The starting design is a nanobody, a single antibody domain that presents three loops, CDR1, CDR2 and CDR3. Its target is an archaeal PRC-barrel domain-containing protein, or possibly one domain of it. At the outset, the nanobody cannot be placed on this target with any confidence.

Target sequence: MDKEQVRMAIFGREILGNVVVDRTGAVMGSLIDLSFDLNTGLISELLVEVEAGLDPSALPFEHAGRSVKIPGTAVARIAENIHLNV

Starting nanobody: QVQLVESGGGLVQAGGSLRLSCAASGRTDSIYHYGWFRQAPGKEREFVAAIRVGDGKTYYADSVKGRFTISRDNAKNTVYLQMNSLKPEDTAVYYCAAKLGIVGPNAAERYQYWGQGTQVTVSS

Modelled complex:
């Protein structure tokens, strides 16, 4: 793919279900939902269902069952995958 | 980019103790976990312990829980493995490893940097 075309924005619905990876490309889970700061409109948290075989409690994020809440500040890049900076 | 140097291995009688050290140097500011792995002759490398850099959360293999303690001195960039109540089955080469991402603290394939290893031999 030619790198001359980079999308500047994406609709939230387009990335629901997308794979979330850590900074090394290791799969962490899939995106369930987004939350937004009501004052700024910025993404506040990502709700992520943790990959089967991984322990949600071993991750540094608040969890409930198999889901974790990842702060928007931990996102490095959103493309085909959602890449974390950790 | 990251260099890891283990020390402290040796010969010890069963029931004894050893403390392994792992000095980390280079670009260490991006390391998320440090881990210890071991490999006995003819066996696959196995997870021993890991520590998360930010908050110090520790992870242990069931076979070492209660006997081994991983710790880290932030100021010295050094990771330790205190091994107590040693058994002959603990005999192995012990490797220090460093990991850049948050996924899989106990998975060797997730670690990017490895030390040379230090031999621990536990005699009966």

All the structures and binding outcomes here come from computation, and none has been measured. Residues are numbered sequentially along each chain, with no antibody numbering scheme.

## Step 1: K57T and G101D

Binder K57 in CDR2 becomes threonine, and G101 in CDR3 becomes aspartate. Without a reliable pose, neither old residue has known partners. The pair is predicted to diminish binding. The variant's placement is just as uncertain, so contacts offer no explanation, and the starting design stays.

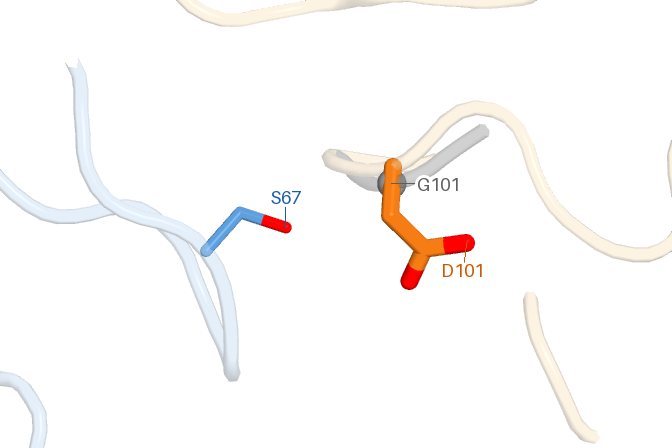
G101D near target S67, with the old binder laid onto the new pose; in the close-ups, the old side chain is gray, the new one orange and target residues blue. Dashes in these pictures mark polar contacts in a single prediction; the text counts only contacts that most of the models share.

## Step 2: R52G and Y59W

Both substitutions fall in the binder's CDR2, where the contacts of R52 and Y59 are still undefined. Together they bring a predicted gain and are carried forward. W59 lies against target A58, while G52 has no lasting partner. A broad indole ring is a plausible cover for a small helical alanine, though this step cannot separate that from the removal of the arginine.

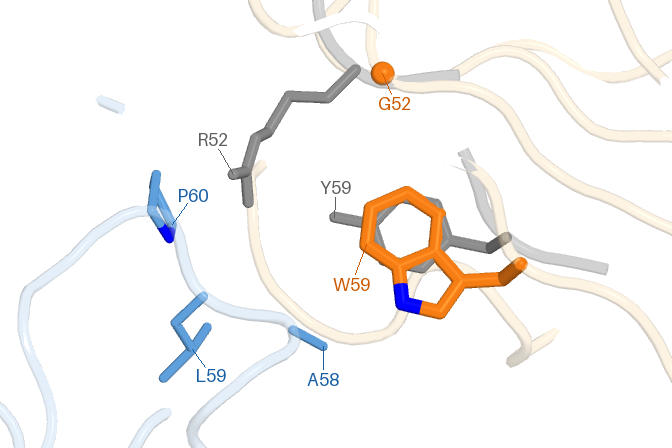
R52G and Y59W, shown with target A58, L59 and P60.

## Step 3: S30D and A107M

Binder S30 in CDR1, which grazes target R23, becomes aspartate, and A107 in CDR3, which has no consistent contact, becomes methionine. The variant is expected to be a stronger binder and becomes the best design so far. D30 rests against R23, M107 reaches target L54, and binder I102 gains contact with target M28. An acid suits an arginine neighbor and methionine suits leucine, so either substitution could be responsible.

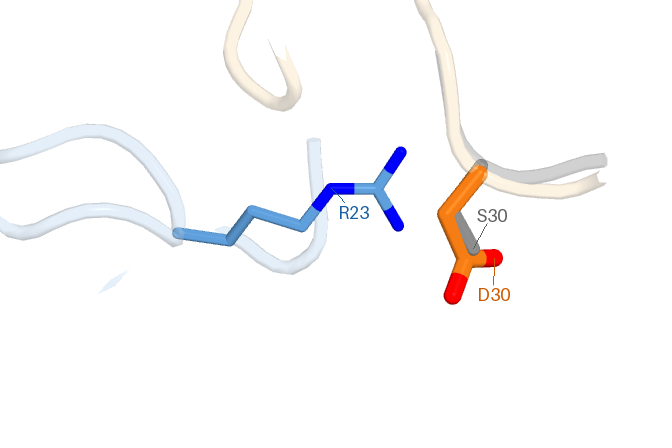
S30D beside target R23.

## Step 4: G101T and V103A

In CDR3, binder G101 lightly brushes target D22, R23, T24 and V86. V103 makes a backbone hydrogen bond to D22 and packs against D22, A26, M28 and L54. Changing them to threonine and alanine gives a large predicted loss, and both are discarded. The pose is no longer reliable. Alanine may leave the hydrophobic patch underfilled, or threonine may crowd a spot that needs glycine's flexibility.

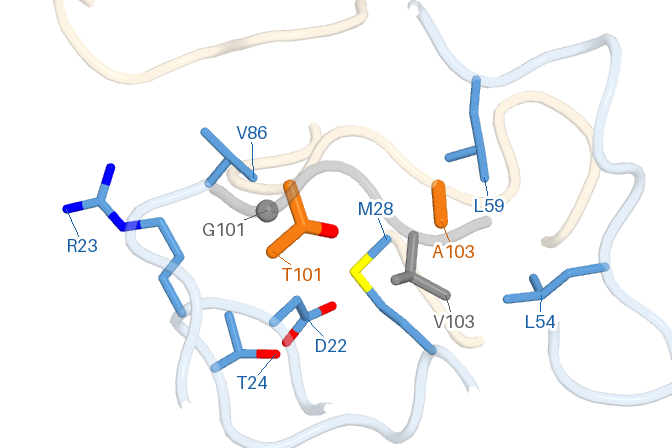
V103A and G101T among target D22, R23, T24, M28, L54, L59 and V86.

## Step 5: Q112D

Binder Q112, late in CDR3, only skims target T24. Aspartate here is predicted to impair binding severely, and glutamine stays. D112 has no persistent target contact, while binder V103 picks up target V27. Such small shifts do not explain the loss, although the new charge might disturb the shape of the loop.

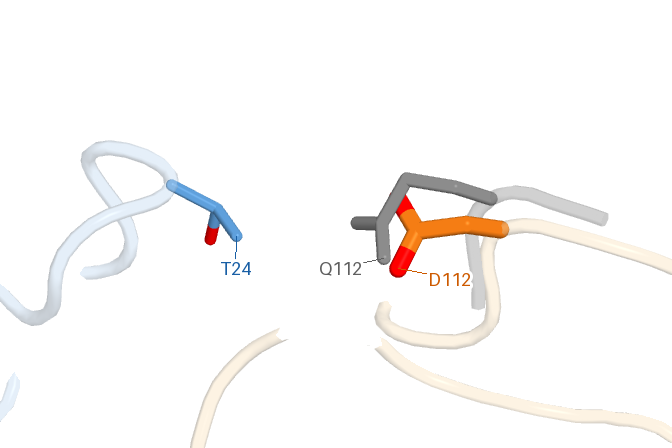
Q112D next to target T24.

## Step 6: W59I and I102S

Binder W59, lying on target A58, becomes isoleucine, and I102 becomes serine. I102 hydrogen-bonds through its backbone to target D22 and nestles against M28, P60, F61 and V86. The variant ranks far worse and is dropped. It has no dependable pose. Serine is probably too small and polar for that cluster, but the tryptophan disappears at the same time, so the blame cannot be assigned.

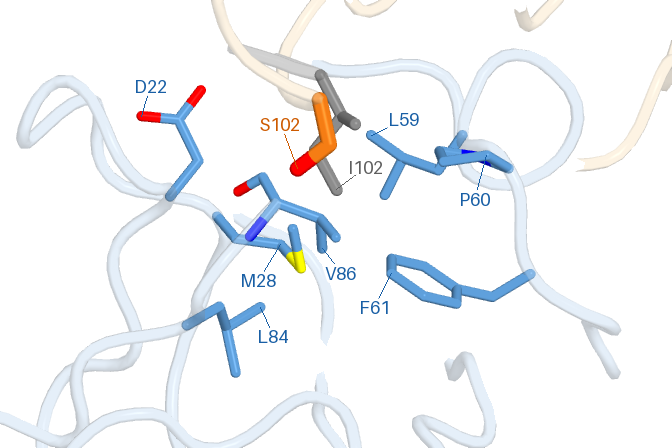
I102S with target D22, M28, L59, P60, F61, L84 and V86.

## Step 7: W59N

Binder W59, the CDR2 ring covering target A58, changes alone to asparagine. The predicted loss is large, so tryptophan is retained. N59 hardly reaches A58, and binder P105 loses its own contact with that alanine. New packing of binder L100 on target R23 and of V103 on target V27 does not compensate. The indole seems to help hold both CDR2 and CDR3 against the short helix.

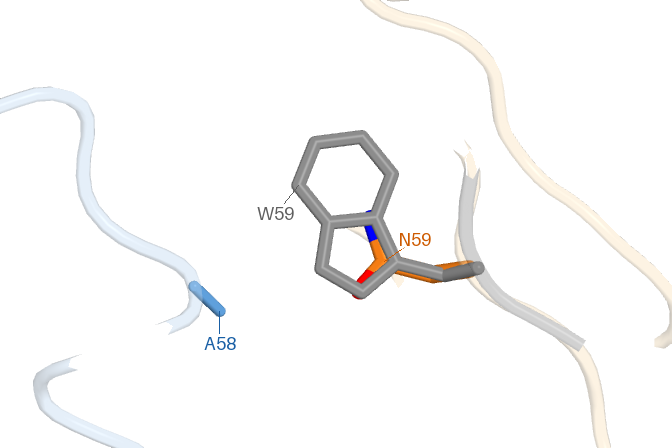
W59N beside target A58.

## Step 8: Y32D

In CDR1, binder Y32 leans on target P60 and V86. Replacing it with aspartate is predicted to diminish binding, and the tyrosine stays. D32 does form a salt bridge with target R23, but gives up the ring's packing. An exposed ion pair competes with water and is probably worth less here than the nonpolar contact it replaces.

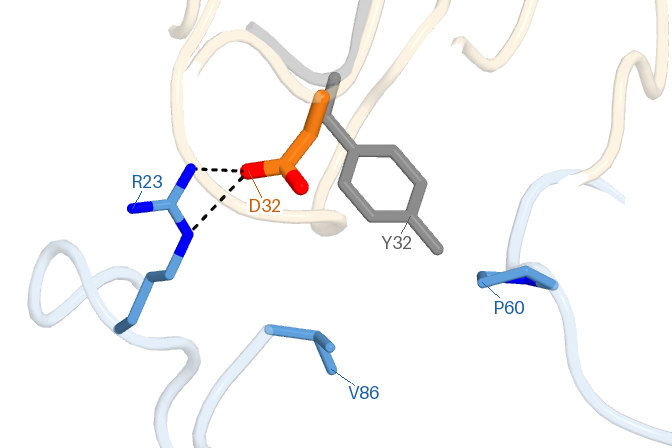
Y32D with target R23, P60 and V86.

## Step 9: R110V

Binder R110 in CDR3 packs against target A26. With valine in its place, the design is expected to be a stronger binder, and it becomes the best design so far. V110 keeps the A26 contact, and binder V103 adds target V27. That addition also appeared in two losing variants, so it is unlikely to be the whole reason. A compact hydrophobic side chain may simply cover alanine at less cost than a long, flexible, charged one.

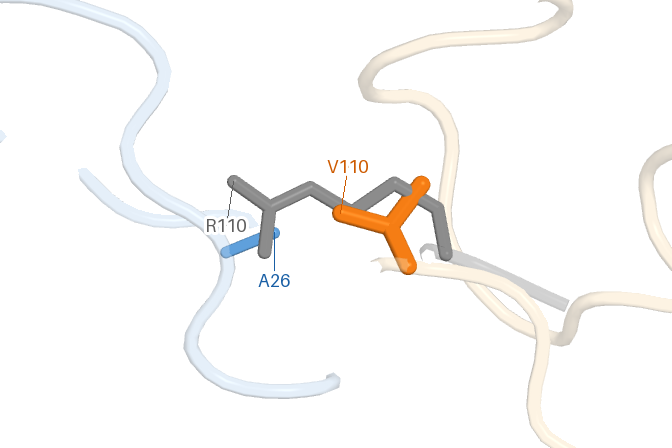
R110V against target A26.

## Step 10: K57T and V103H

Binder K57, which now has a defined hydrogen bond to the backbone of target S57, becomes threonine. V103, with its backbone bond to target D22 and its packing on D22, A26, V27, M28 and L54, becomes histidine. This pair ranks far worse and is set aside. No trustworthy pose remains. Histidine is probably too bulky and polar for the valine's site, and threonine may be too short to reach S57; either could contribute.

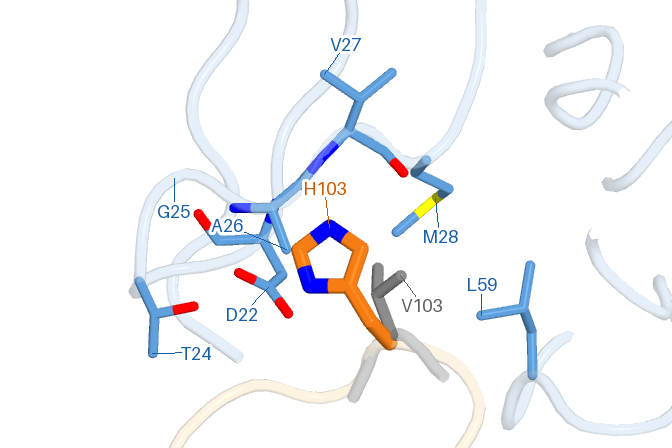
V103H, with the variant laid onto the earlier design's pose, among target D22, T24, G25, A26, V27, M28 and L59.

## Step 11: H33Y

Binder H33 in CDR1 has no regular contact with the target. Tyrosine there is predicted to diminish binding sharply, so histidine remains. Y33 just reaches target A58 and P60, binder Y32 packs on target V86, and binder K99 gains a salt bridge with target D22. These additions do not account for a loss. Perhaps the larger ring disturbs how the binder's loops support one another.

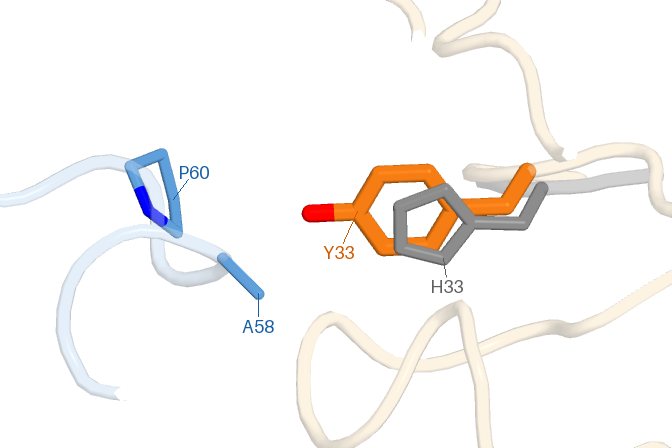
H33Y near target A58 and P60.

## Step 12: V103M and G104T

Binder V103, still backbone-bonded to target D22 and seated on the patch around A26, M28 and L54, becomes methionine. Its neighbor G104, without a settled contact, becomes threonine. A large predicted loss follows, and neither is kept. The pose again becomes uncertain. Methionine is hydrophobic but may be the wrong shape, or the loop may need glycine to turn. All three variants that replace V103 fare badly, though each carries a second substitution.

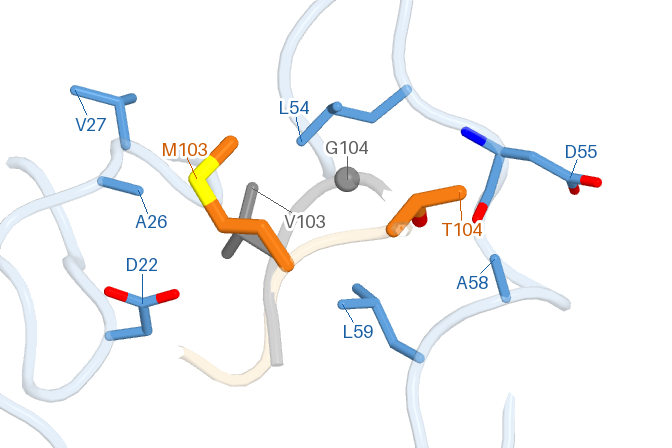
V103M and G104T, with the variant laid onto the earlier design's pose, near target D22, A26, V27, L54, D55, A58 and L59.

## Step 13: G52R

Binder G52 in CDR2, which holds no steady contact, returns to the original arginine. This is predicted to boost binding, giving a new best design so far. R52 lightly touches target A58, L59 and P60, while binder L100 loses a backbone hydrogen bond to target R23. The contacts explain little, though arginine may fill space along the interface edge. In hindsight, the gain in step 2 probably came from W59.

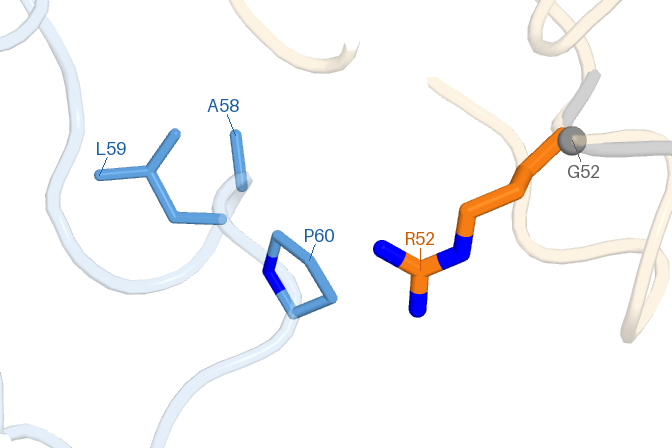
G52R alongside target A58, L59 and P60.

## Step 14: L100K and V110R

In CDR3, binder L100, in glancing contact with target R23 and T24, becomes lysine, and V110, resting on target A26, reverts to arginine. The variant is expected to be a much weaker binder and is not kept. Both new residues touch the same partners as the old ones, so contacts do not reveal the cause. Step 9 casts suspicion on R110, but this pair cannot exclude the lysine.

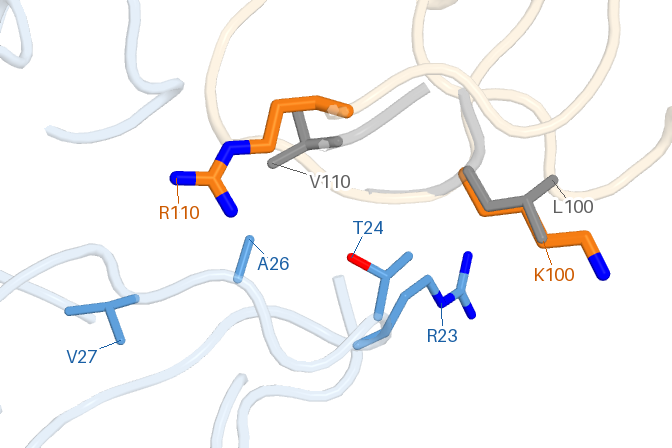
V110R and L100K with target R23, T24, A26 and V27.

## Step 15: W59Y and V110R

Binder W59 on target A58 and V110 on target A26 both revert to their starting residues. The combination is predicted to impair binding greatly and is discarded. Y59 still packs on A58 and adds a hydrogen bond to its backbone, and R110 still meets A26. Binder Y32, R52 and I102 even gain packing on target V86, P60 and M28, respectively. The contacts therefore do not explain the loss, and with R110 present, tyrosine cannot be judged separately.

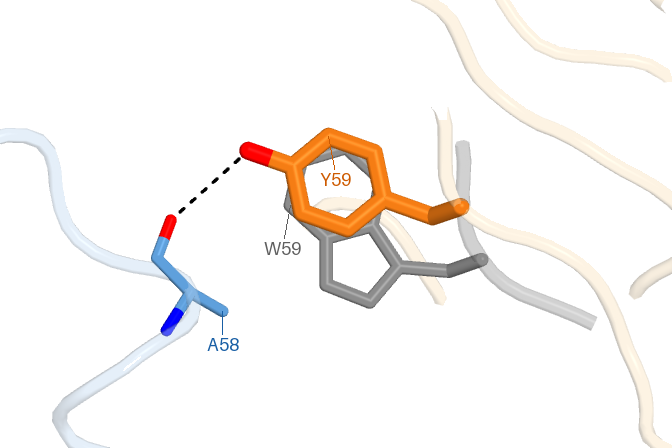
W59Y beside target A58.

## Step 16: L100K

Binder L100, at the fringe of target R23 and T24, now changes to lysine alone. Predicted binding is about the same, and the best design so far keeps its leucine. K100 makes the same faint contacts, as might be expected at a tolerant edge position. This points to V110R as the main cause of the loss in step 14.

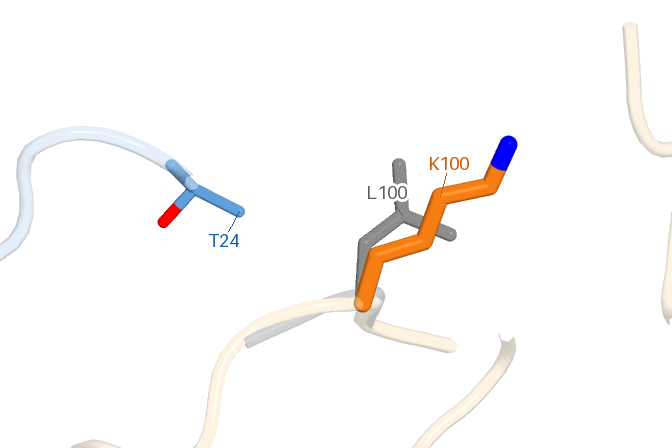
L100K near target T24.

## Step 17: W59N

Binder W59, still over target A58, again becomes asparagine, this time with R52 and V110 in place. The variant ranks far worse, and tryptophan stays. N59 has no stable target contact, and binder Y32 gaining target P60 does not make up for it. The same result in two backgrounds suggests that a small polar amide cannot do the ring's work.

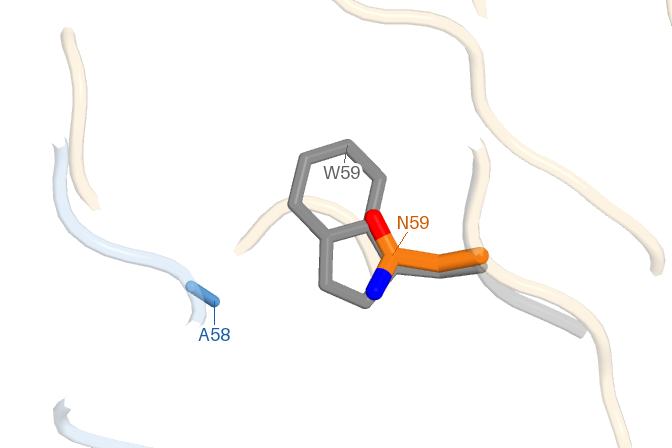
W59N with target A58.

## The resulting design

The best design overall is the one from step 13, carrying S30D, Y59W, A107M and R110V, with R52 restored. It ranks far better than the start, and its predicted interface is confident.

Final nanobody: QVQLVESGGGLVQAGGSLRLSCAASGRTDDIYHYGWFRQAPGKEREFVAAIRVGDGKTWYADSVKGRFTISRDNAKNTVYLQMNSLKPEDTAVYYCAAKLGIVGPNMAEVYQYWGQGTQVTVSS

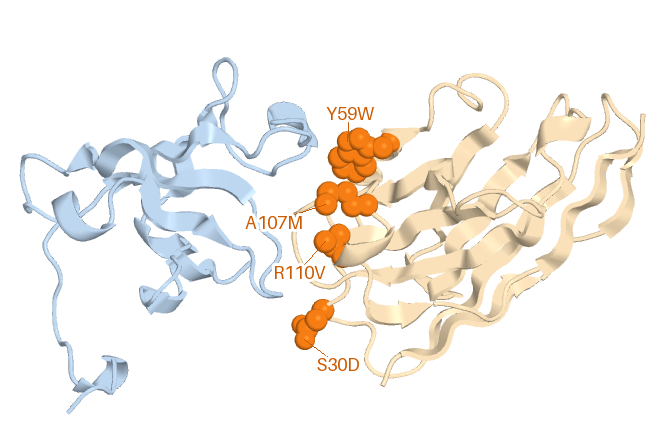
The whole final complex, with the target pale blue, the binder pale orange and the side chains that differ from the start as orange spheres.

The predictions favor a binder that lays CDR3 across a largely hydrophobic surface, with the backbone at I102 and V103 hydrogen-bonded to target D22. Branched nonpolar side chains suit both positions: I102 meets target L59, P60, F61 and V86, and V103 meets D22, A26, V27, M28 and L54. Every variant that changes either one loses its pose, although neither was changed alone. The same caveat applies to the flanking glycines, G101 and G104.

Around that core, the predictions favor tryptophan at binder position 59, sharing target A58 with P105, and compact valine at 110 over target A26. Arginine is preferred to glycine at 52. Binder M107 on target L54, K57 reaching the backbone of target S57, and D30 in CDR1 fit their settings, but their separate contributions are untested. Position 100 accepts leucine or lysine.

The substitutions to avoid, by these predictions, are asparagine at binder position 59, arginine at 110, aspartate at 32 or 112, and tyrosine at 33. An added salt bridge or hydrogen bond does not by itself signal improvement here, and the favored designs are those that preserve close nonpolar packing.